The site on this phosphoesterase, a RecJ domain protein from Desulfurococcus, poses a problem of mixed chemistry. Hydrophobic side chains lie among serines, charged groups and an exposed strand edge, so a binder must cover nonpolar surface while offering partners to the polar groups it shields from water. All structures and binding effects described here are inferred by computation, not observed.

Target sequence: MGRADLVSLITKNKSIRILTDTSLDSLLAAGILMKTLREHNFTVRVTLDAKTVIDERDFPTIMINLPPLNQSMHASISYERDHTATGSVASTLDDLFALEWWDKALSIVAGLYRGLYDFKEGKFKGVEDRILRELLDNKKLEEAPTLPRAWGIKRVGFVSAFRRTLIPFMQGFTGNPDSIRGLASKVFGKDPDQLRNIDASNEKELDLLLNFLMELAKALNLSINELSNKILGDFVIPPDVFGELELQLSEAMGGLLVFGSLFKDSPLHVVSVSLDPSILPSILSIYDSYIDEASSVLGMVIPEWLAKRGDYIDVEEYFERPGLIVDILADLNALPPNKPVSILYNGQRVTELRELLRIGVKPEEAYTLCDEVQLCVVKQ

Starting minibinder: MDILELFLALFKLIAERLKELQKRHEEGGDRKEYRKERRELIEMFSELMMLFLMAFGVVDIYGR

Structure prediction before any mutation:
């Protein structure tokens, strides 16, 4: 459905609107489309203002993870159980225009975001696996099958990486360096300084890591298989490919998620990552300056909200958008089925358009209820 | 070319200033001053990124 409609739309039209929801998958897909089509002489604009498809319903539009309103003029691209919207876009555009390696790497980030990597099989379920194999074969990416997806594990040390990891959210441990250090000391003995840079290729260090994960799984009421599928196996762009900087893809995902919630218009900024690989290190510097404090706050307020199920989550000093919290709660399988996740912004409870759609507001109505960047005031 | 390189250099400059700020904070700086200065740098980054998107015609400046 989506691929054929996309190909038809771009074959027949040189002026195209891209409208996305604010999930990371959608924003990366939009960036790849925008960059690639502009390079091939299309007039293309990315917007988050859903009112535009109400007001100008007949304008050719690519709808990313959003229901179309015009059967002939809207091409819908959505994630599925086995692939991302980003991977679908990347595969389609690569067949038409021979996509660049960086855009293919971003589709792997989207695959990690949607939880589509199977640790035991060592592969993705769908189109991202072909893209992954190409990147590995061309040495644009290296597989690290025993590396924890803890954010920055190769850069900031074991305790810091686990404390700053928001997805998977490890209740009692995320944002809590003392809790992580305590569990690690129990497993590793009395020298927590040995925890800074566990080398998973070292057999002794791998055994210590696996023992730590077994204890962590017990504490989280997860099987070791469940936890391993969430936290083991990552990918790295090597320094000679990424300008003397080693890039852990799970940290890239995390940095984009955190940045994408900092400001009201941050989702538009995330779209820009496709334009040049050097933009991402700058975004990661912002994330890195913020993540220890942000993870400490989220480590407290997420469990509190899970226990109380209040009307909003109070992170007003830290985030202007609820998107990161939506993604954390989705990972926890804790999204309320009939209530949008919301935070305070300027004294008002705000949610995102994707939350209105998730709880069942019809697209024709939902597309009128939010501002130009998909923030939506929640009424009592 | 020159416009893209300018924006990329400015993004990098802000990122470098954030790293310097974080080091000073780790050396015992005031937490309120750190948060204030960090917010100012991050807001500057956000404004610069919006200008970048407008220069490339991605965002409508009349966004009513």
């Amino acid at each position: 459905m989506g691929r054929a409609d996309l190909v038809s739309l771009i074959t027949k039209n040189k002026s195209i609107r891209i409208l996305t929801d604010t999930s990371l998958d959608s924003l990366l897909a939009a960036g790849i489309l925008m960059k690639t089509l502009r390079e091939h002489n299309f007039t293309v604009r990315v917007t988050l203002d859903a009112k535009t498809v109400i007001d100008e319903r007949d304008f050719p539009t690519i709808m990313i993870n959003l229901p179309p309103l015009n059967q002939s003029m809207h091409a819908s691209i959505s994630y599925e159980r086995d692939h991302t919207a980003t991977g679908s876009v990347a595969s389609t555009l690569d067949d038409l225009f021979a996509l660049e390696w960086w855009d293919k790497a971003l589709s792997i980030v989207a695959g990690l975001y949607r939880g589509l990597y199977d640790f035991k099989e060592g592969k993705f379920k769908g189109v991202e696996d072909r893209i992954l194999r190409e990147l590995l074969d061309n040495k644009k990416l290296e597989e690290a099958p025993t590396l924890p997806r803890a954010w920055g594990i190769k850069r900031v040390g074991f305790v810091s990486a686990f404390r700053r990891t928001l997805i998977p959210f490890m209740q009692g441990f995320t944002g809590n360096p003392d809790s992580i250090r305590g569990l690690a000391s129990k497993v590793f003995g009395k020298d927590p300084d040995q925890l800074r840079n566990i080398d998973a290729s070292n057999e002794k260090e791998l055994d210590l890591l696996l023992n730590f994960l077994m204890e962590l799984a017990k504490a989280l009421n997860l099987s070791i298989n469940e936890l391993s599928n969430k936290i083991l196996g990552d990918f790295v762009i090597p320094p000679d490919v990424f300008g003397e900087l080693e890039l852990q893809l799970s940290e890239a995902m995390g940095g984009l998620l955190v940045f994408g919630s900092l400001f009201k218009d941050s989702p538009l900024h995330v779209v820009s990552v496709s334009l040049d690989p050097s933009i991402l290190p700058s975004i990661l510097s912002i994330y890195d300056s913020y993540i220890d404090e942000a993870s400490s706050v989220l480590g407290m307020v997420i469990p509190e909200w899970l226990a109380k199920r209040g009307d909003y989550i109070d992170v007003e000093e830290y985030f202007e958008r609820p998107g990161l919290i939506v993604d954390i709660l989705a990972d926890l399988n804790a999204l309320p089925p009939n209530k949008p996740v919301s935070i305070l912004y300027n004294g008002q409870r705000v949610t995102e358009l994707r939350e209105l759609l998730r709880i069942g507001v019809k697209p024709e109505e939902a597309y009128t209820l939010c501002d130009e960047v998909q923030l939506c005031v929640v009424k009592q | 070319m020159d416009i893209l390189e300018l924006f990329l250099a400015l993004f990098k400059l802000i990122a470098e200033r954030l790293k310097e700020l974080q080091k000073r904070h780790e050396e015992g700086g005031d937490r309120k001053e750190y948060r204030k200065e960090r917010r100012e740098l991050i807001e500057m980054f956000s404004e610069l990124m919006m200008l970048f998107l407008m220069a490339f015609g991605v965002v409508d400046i009349y966004g009513r």

The binder has 64 residues, forming two helices and a tail. Each design modifies the best design so far, and substitutions always refer to the binder.

## Design 1: R64T

R64T leaves computed binding essentially unchanged. Neither arginine nor threonine makes a lasting target contact from the tail's end, so the starting design stays.

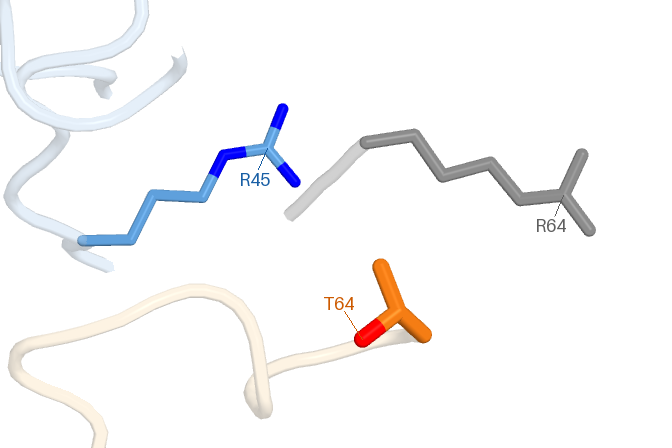
R64T near target R45, with the old binder superimposed on the new pose; in the close-ups, old side chains are gray, new ones orange and target residues blue. In every panel, a dashed line is a polar contact in that particular model; the description keeps to bonds found in a majority of the models.

## Design 2: A15R/R35A/I42M

Predicted affinity holds level with A15R/R35A/I42M. In the first helix, R15 trades target S282 for P281 and S285. In the second, A35 gives up a salt bridge to target E293, while M42 adds target L262 and Y290 to isoleucine's partners, F263 and I286. Gains and losses may cancel, and nothing is kept.

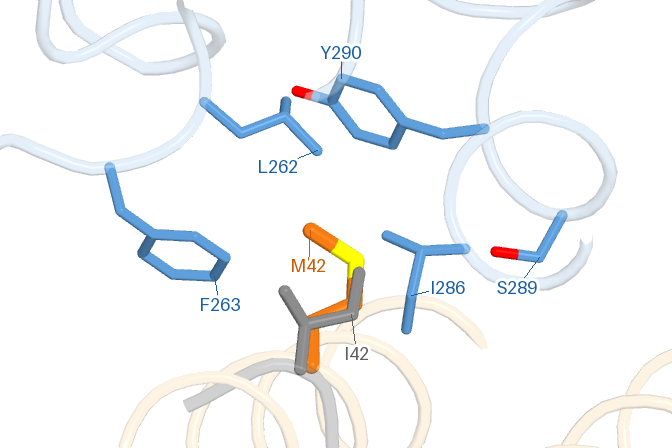
I42M beside target L262, F263, I286 and Y290.

## Design 3: L8H

With L8H, computed binding goes down. Leucine in the first helix rests against target D276 and I279, whereas histidine meets S278 instead. The polar ring is probably a poorer cover for I279, and leucine stays.

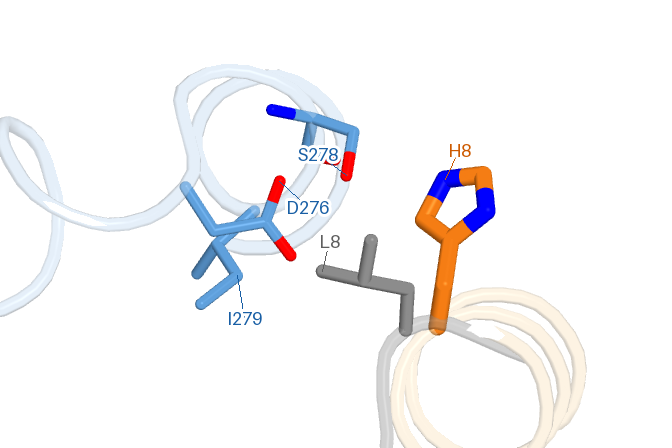
L8H with target D276, S278 and I279.

## Design 4: R38K/S46V/F56Y

R38K/S46V/F56Y decreases predicted affinity and is set aside. Along the second helix, K38 retains the hydrogen bond to the backbone of target S289 but loses Y290 and the E293 salt bridge. V46 still touches target F263 and H269, without the backbone hydrogen bond to the latter. Y56 adds packing against the target's R38 and L275. The lost polar interactions are plausible causes, but their effects cannot be separated.

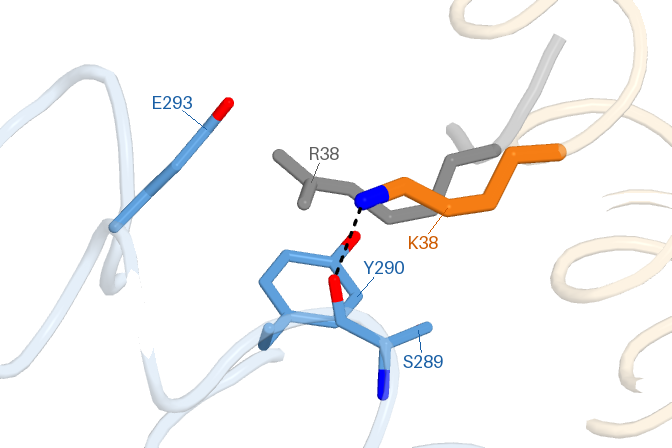
R38K facing target S289, Y290 and E293.

## Design 5: R39G

R39G makes little difference to computed binding and is not adopted. Glycine removes a salt bridge to target E320 and contact with F263, which binder E43 also leaves. These contacts appear dispensable, perhaps because water competes well for an exposed ion pair.

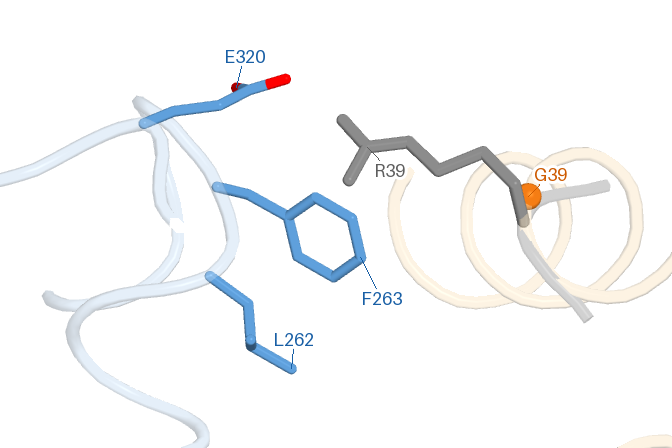
R39G near target L262, F263 and E320.

## Design 6: F45L/F52Y

Predicted affinity decreases with F45L/F52Y, so both phenylalanines stay. From the second helix, F45 spans target F259, S282, I283 and I286, while the smaller leucine reaches only F263 and I286. Y52 keeps target I279 and gains a hydrogen bond to D276, but loses L275. The new bond seems not to repay the reduced hydrophobic packing.

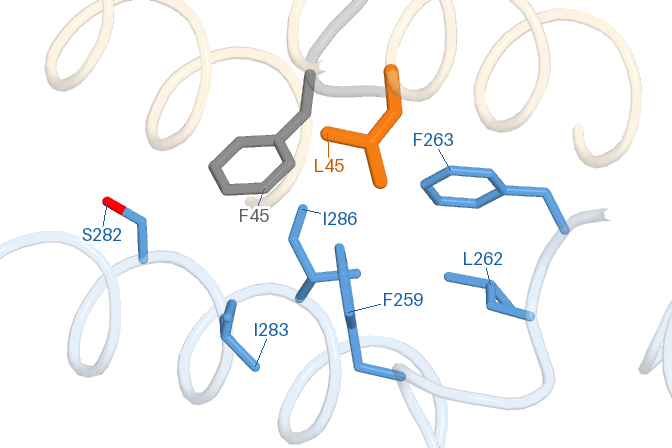
F45L among target F259, F263, S282, I283 and I286.

## Design 7: R31K/E43P/L53F

R31K/E43P/L53F sends computed binding sharply down and is discarded. Position 31 only grazes target E293 either way. P43 loses target F263, and proline, lacking an amide hydrogen, may distort the second helix. F53 adds target M34 and V271 to leucine's L268 and S272, yet backbone hydrogen bonds from binder S46 to target H269 and binder G57 to target R45 disappear. Either proline or the bulkier ring could be unsettling the fit.

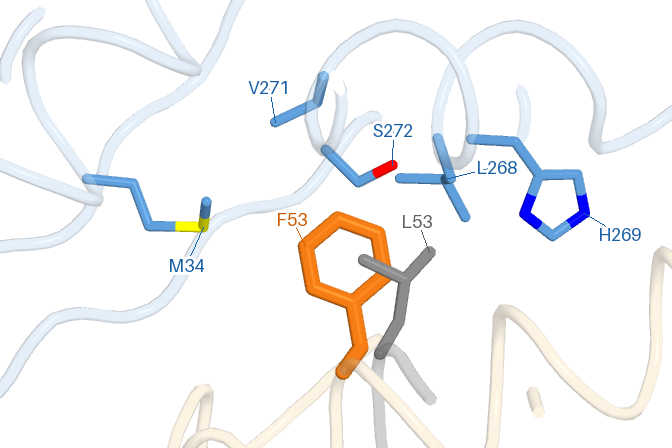
L53F with target M34, L268, V271 and S272.

## Design 8: I42S

I42S increases predicted affinity and gives the best design so far. Isoleucine lies against target F263 and I286. Serine keeps F263, gives up I286, and both touches and hydrogen-bonds to Y290. Methionine also reached Y290 in design 2, without that bond or a net gain, which suggests that a polar partner suits this tyrosine.

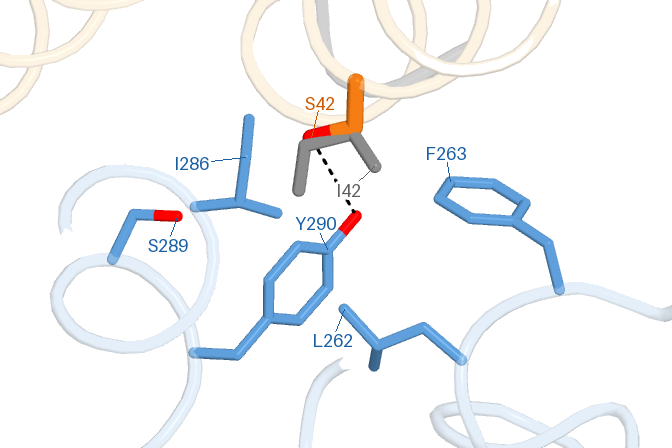
I42S beside target F263, I286 and Y290.

## Design 9: S46N/M50F

Computed binding goes up with S46N/M50F, and both join S42. Asparagine preserves serine's contact with target F263 and its hydrogen bonds to H269, while its longer amide side chain also bonds to D265. One turn along, F50 retains target H269 but drops methionine's contacts with D265 and L268. Binder M49 gains target I283, and binder L53 gains H269. The extended polar network is a likely contributor, though neither substitution is tested alone.

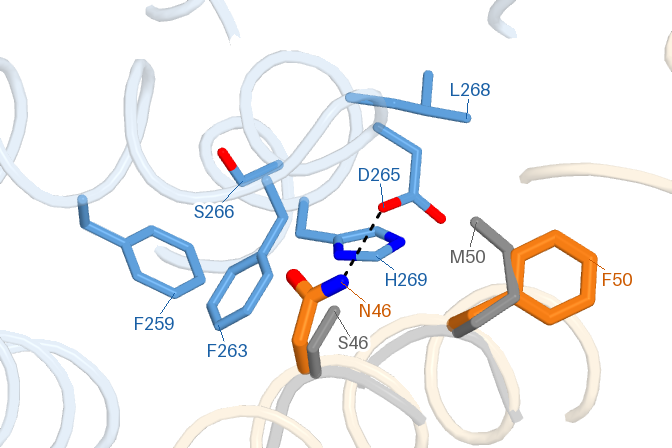
S46N/M50F with target F263, D265, L268 and H269.

## Design 10: F45S/V58Y

F45S/V58Y brings a large decrease in predicted affinity and is dropped. Serine abandons the hydrophobic patch under F45, merely brushing target H269 and I286, and binder S42 loses its bond to Y290. In the tail, Y58 keeps target M34 and the backbone pairing with V46, but trades packing against V46 for the target's R38 and L275. Together with design 6, this suggests that position 45 needs a large hydrophobic side chain, although tyrosine may share the blame.

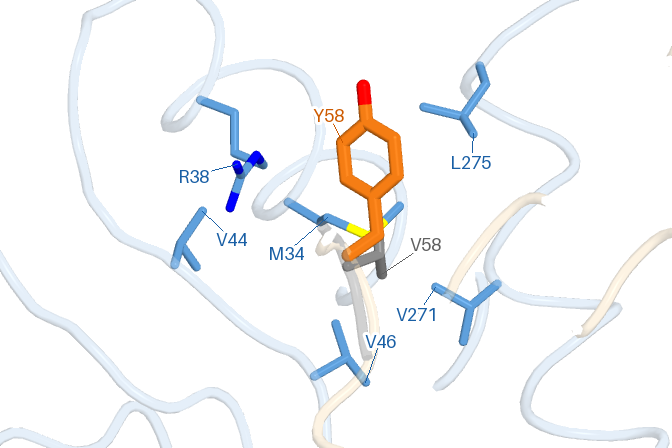
V58Y among target M34, R38, V46 and L275.

## Design 11: M49V

Under M49V, computed binding goes down. Methionine extends from the second helix to target H269, I279 and I283, but valine reaches only H269. The bond from binder S42 to target Y290 also disappears. A short, branched side chain probably leaves the isoleucines poorly covered, and methionine is retained.

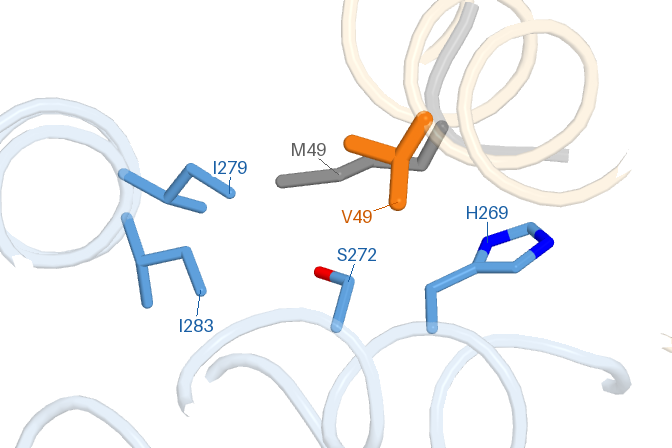
M49V with target H269, I279 and I283.

## Design 12: Y34F/D60S

Predicted affinity barely moves with Y34F/D60S, and neither is kept. Removing the hydroxyl at position 34 in the second helix eliminates a hydrogen bond to the backbone of target S289, apparently at little cost. Tail position 60 has no persistent contact before or after.

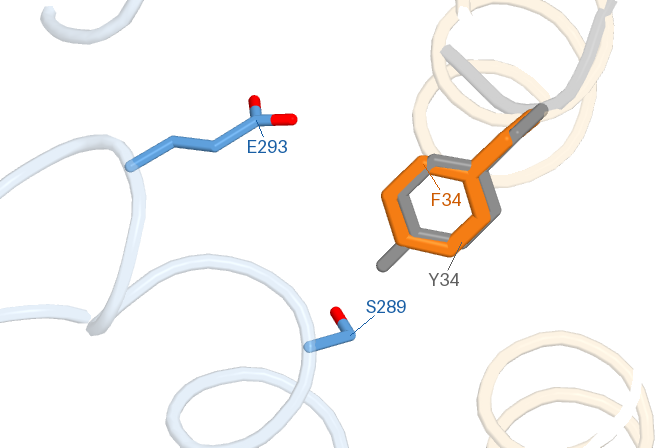
Y34F near target S289 and E293.

## Design 13: R38Y/E43D/L53F

With R38Y/E43D/L53F, computed binding goes down steeply, and all are rejected. Y38 touches target Y290 but forfeits arginine's bonds to S289 and E293. The shorter D43 loses target F263, while F53 meets the same target residues as leucine: L268, H269 and S272. Replacing binder R38 also accompanied a decrease in design 4, as did L53F in design 7, so both are suspect.

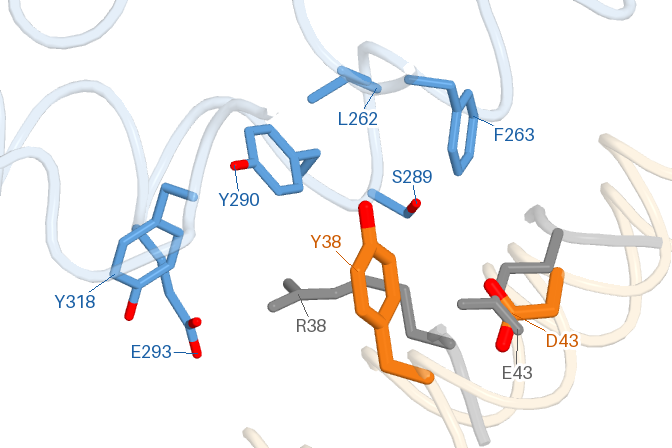
R38Y/E43D with target F263, S289, Y290 and E293.

## Design 14: L18T/G57D/V59I

Predicted affinity increases with L18T/G57D/V59I, and all are carried forward. In the tail, D57 keeps the backbone hydrogen bond to target R45 and adds a salt bridge to it, while I59 maintains contact with L268. T18 only skims target I286, where leucine sat firmly, but nearby binder K19 now touches target S285 and binder Q22 hydrogen-bonds to D288. Binder R31 gains a salt bridge to target E293, and binder F50 leaves H269. Charge pairing at R45 may help, though the credit cannot be divided.

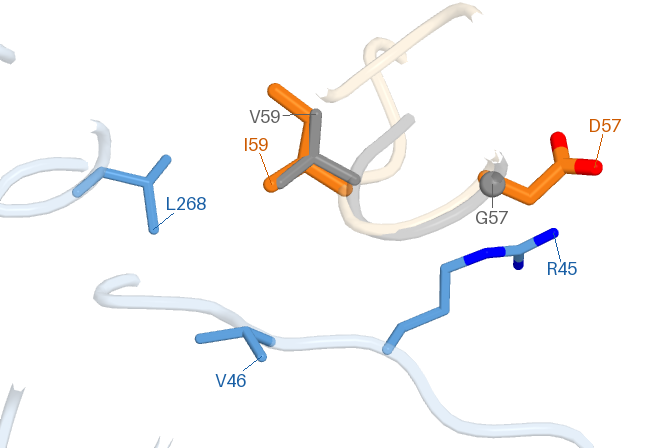
G57D/V59I beside target R45, V46 and L268.

## What this target wants

Design 14 is the best overall, carrying L18T/I42S/S46N/M50F/G57D/V59I. Its modelled interface is confident, and its predicted affinity is far above that of the start.

Final sequence: MDILELFLALFKLIAERTKELQKRHEEGGDRKEYRKERRELSEMFNELMFLFLMAFDVIDIYGR

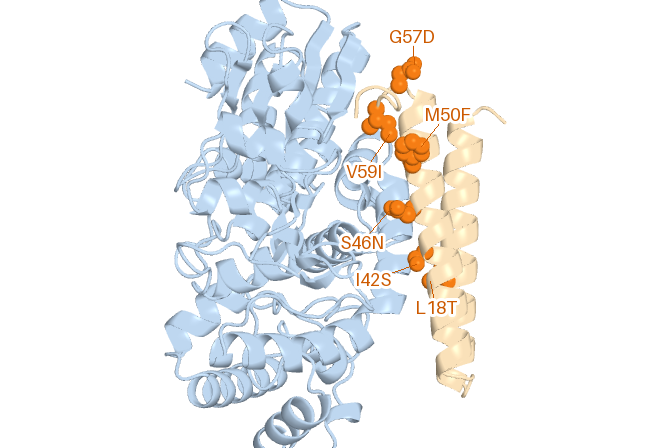
The final complex, with the target pale blue, the binder pale orange and side chains that differ from the start as orange spheres.

The predictions favor a hydrophobic center: binder L8, F45, M49 and F52, covering target F259, L275, I279, I283 and I286. Around it they favor well-placed polar groups: binder R38 for target S289 and E293, a small hydroxyl at 42 for Y290, an amide at 46 for D265 and H269, and an acid at 57 for R45. Binder V58 secures the tail against the strand at target V46. Single substitutions support positions 8, 42 and 49 most directly, while 39, 64 and probably 34 and 60 are tolerant.

The predictions disfavor shortening position 49 or placing histidine at 8. Less certainly, they argue against shrinking F45, replacing binder R38, enlarging L53 or putting proline within the second helix.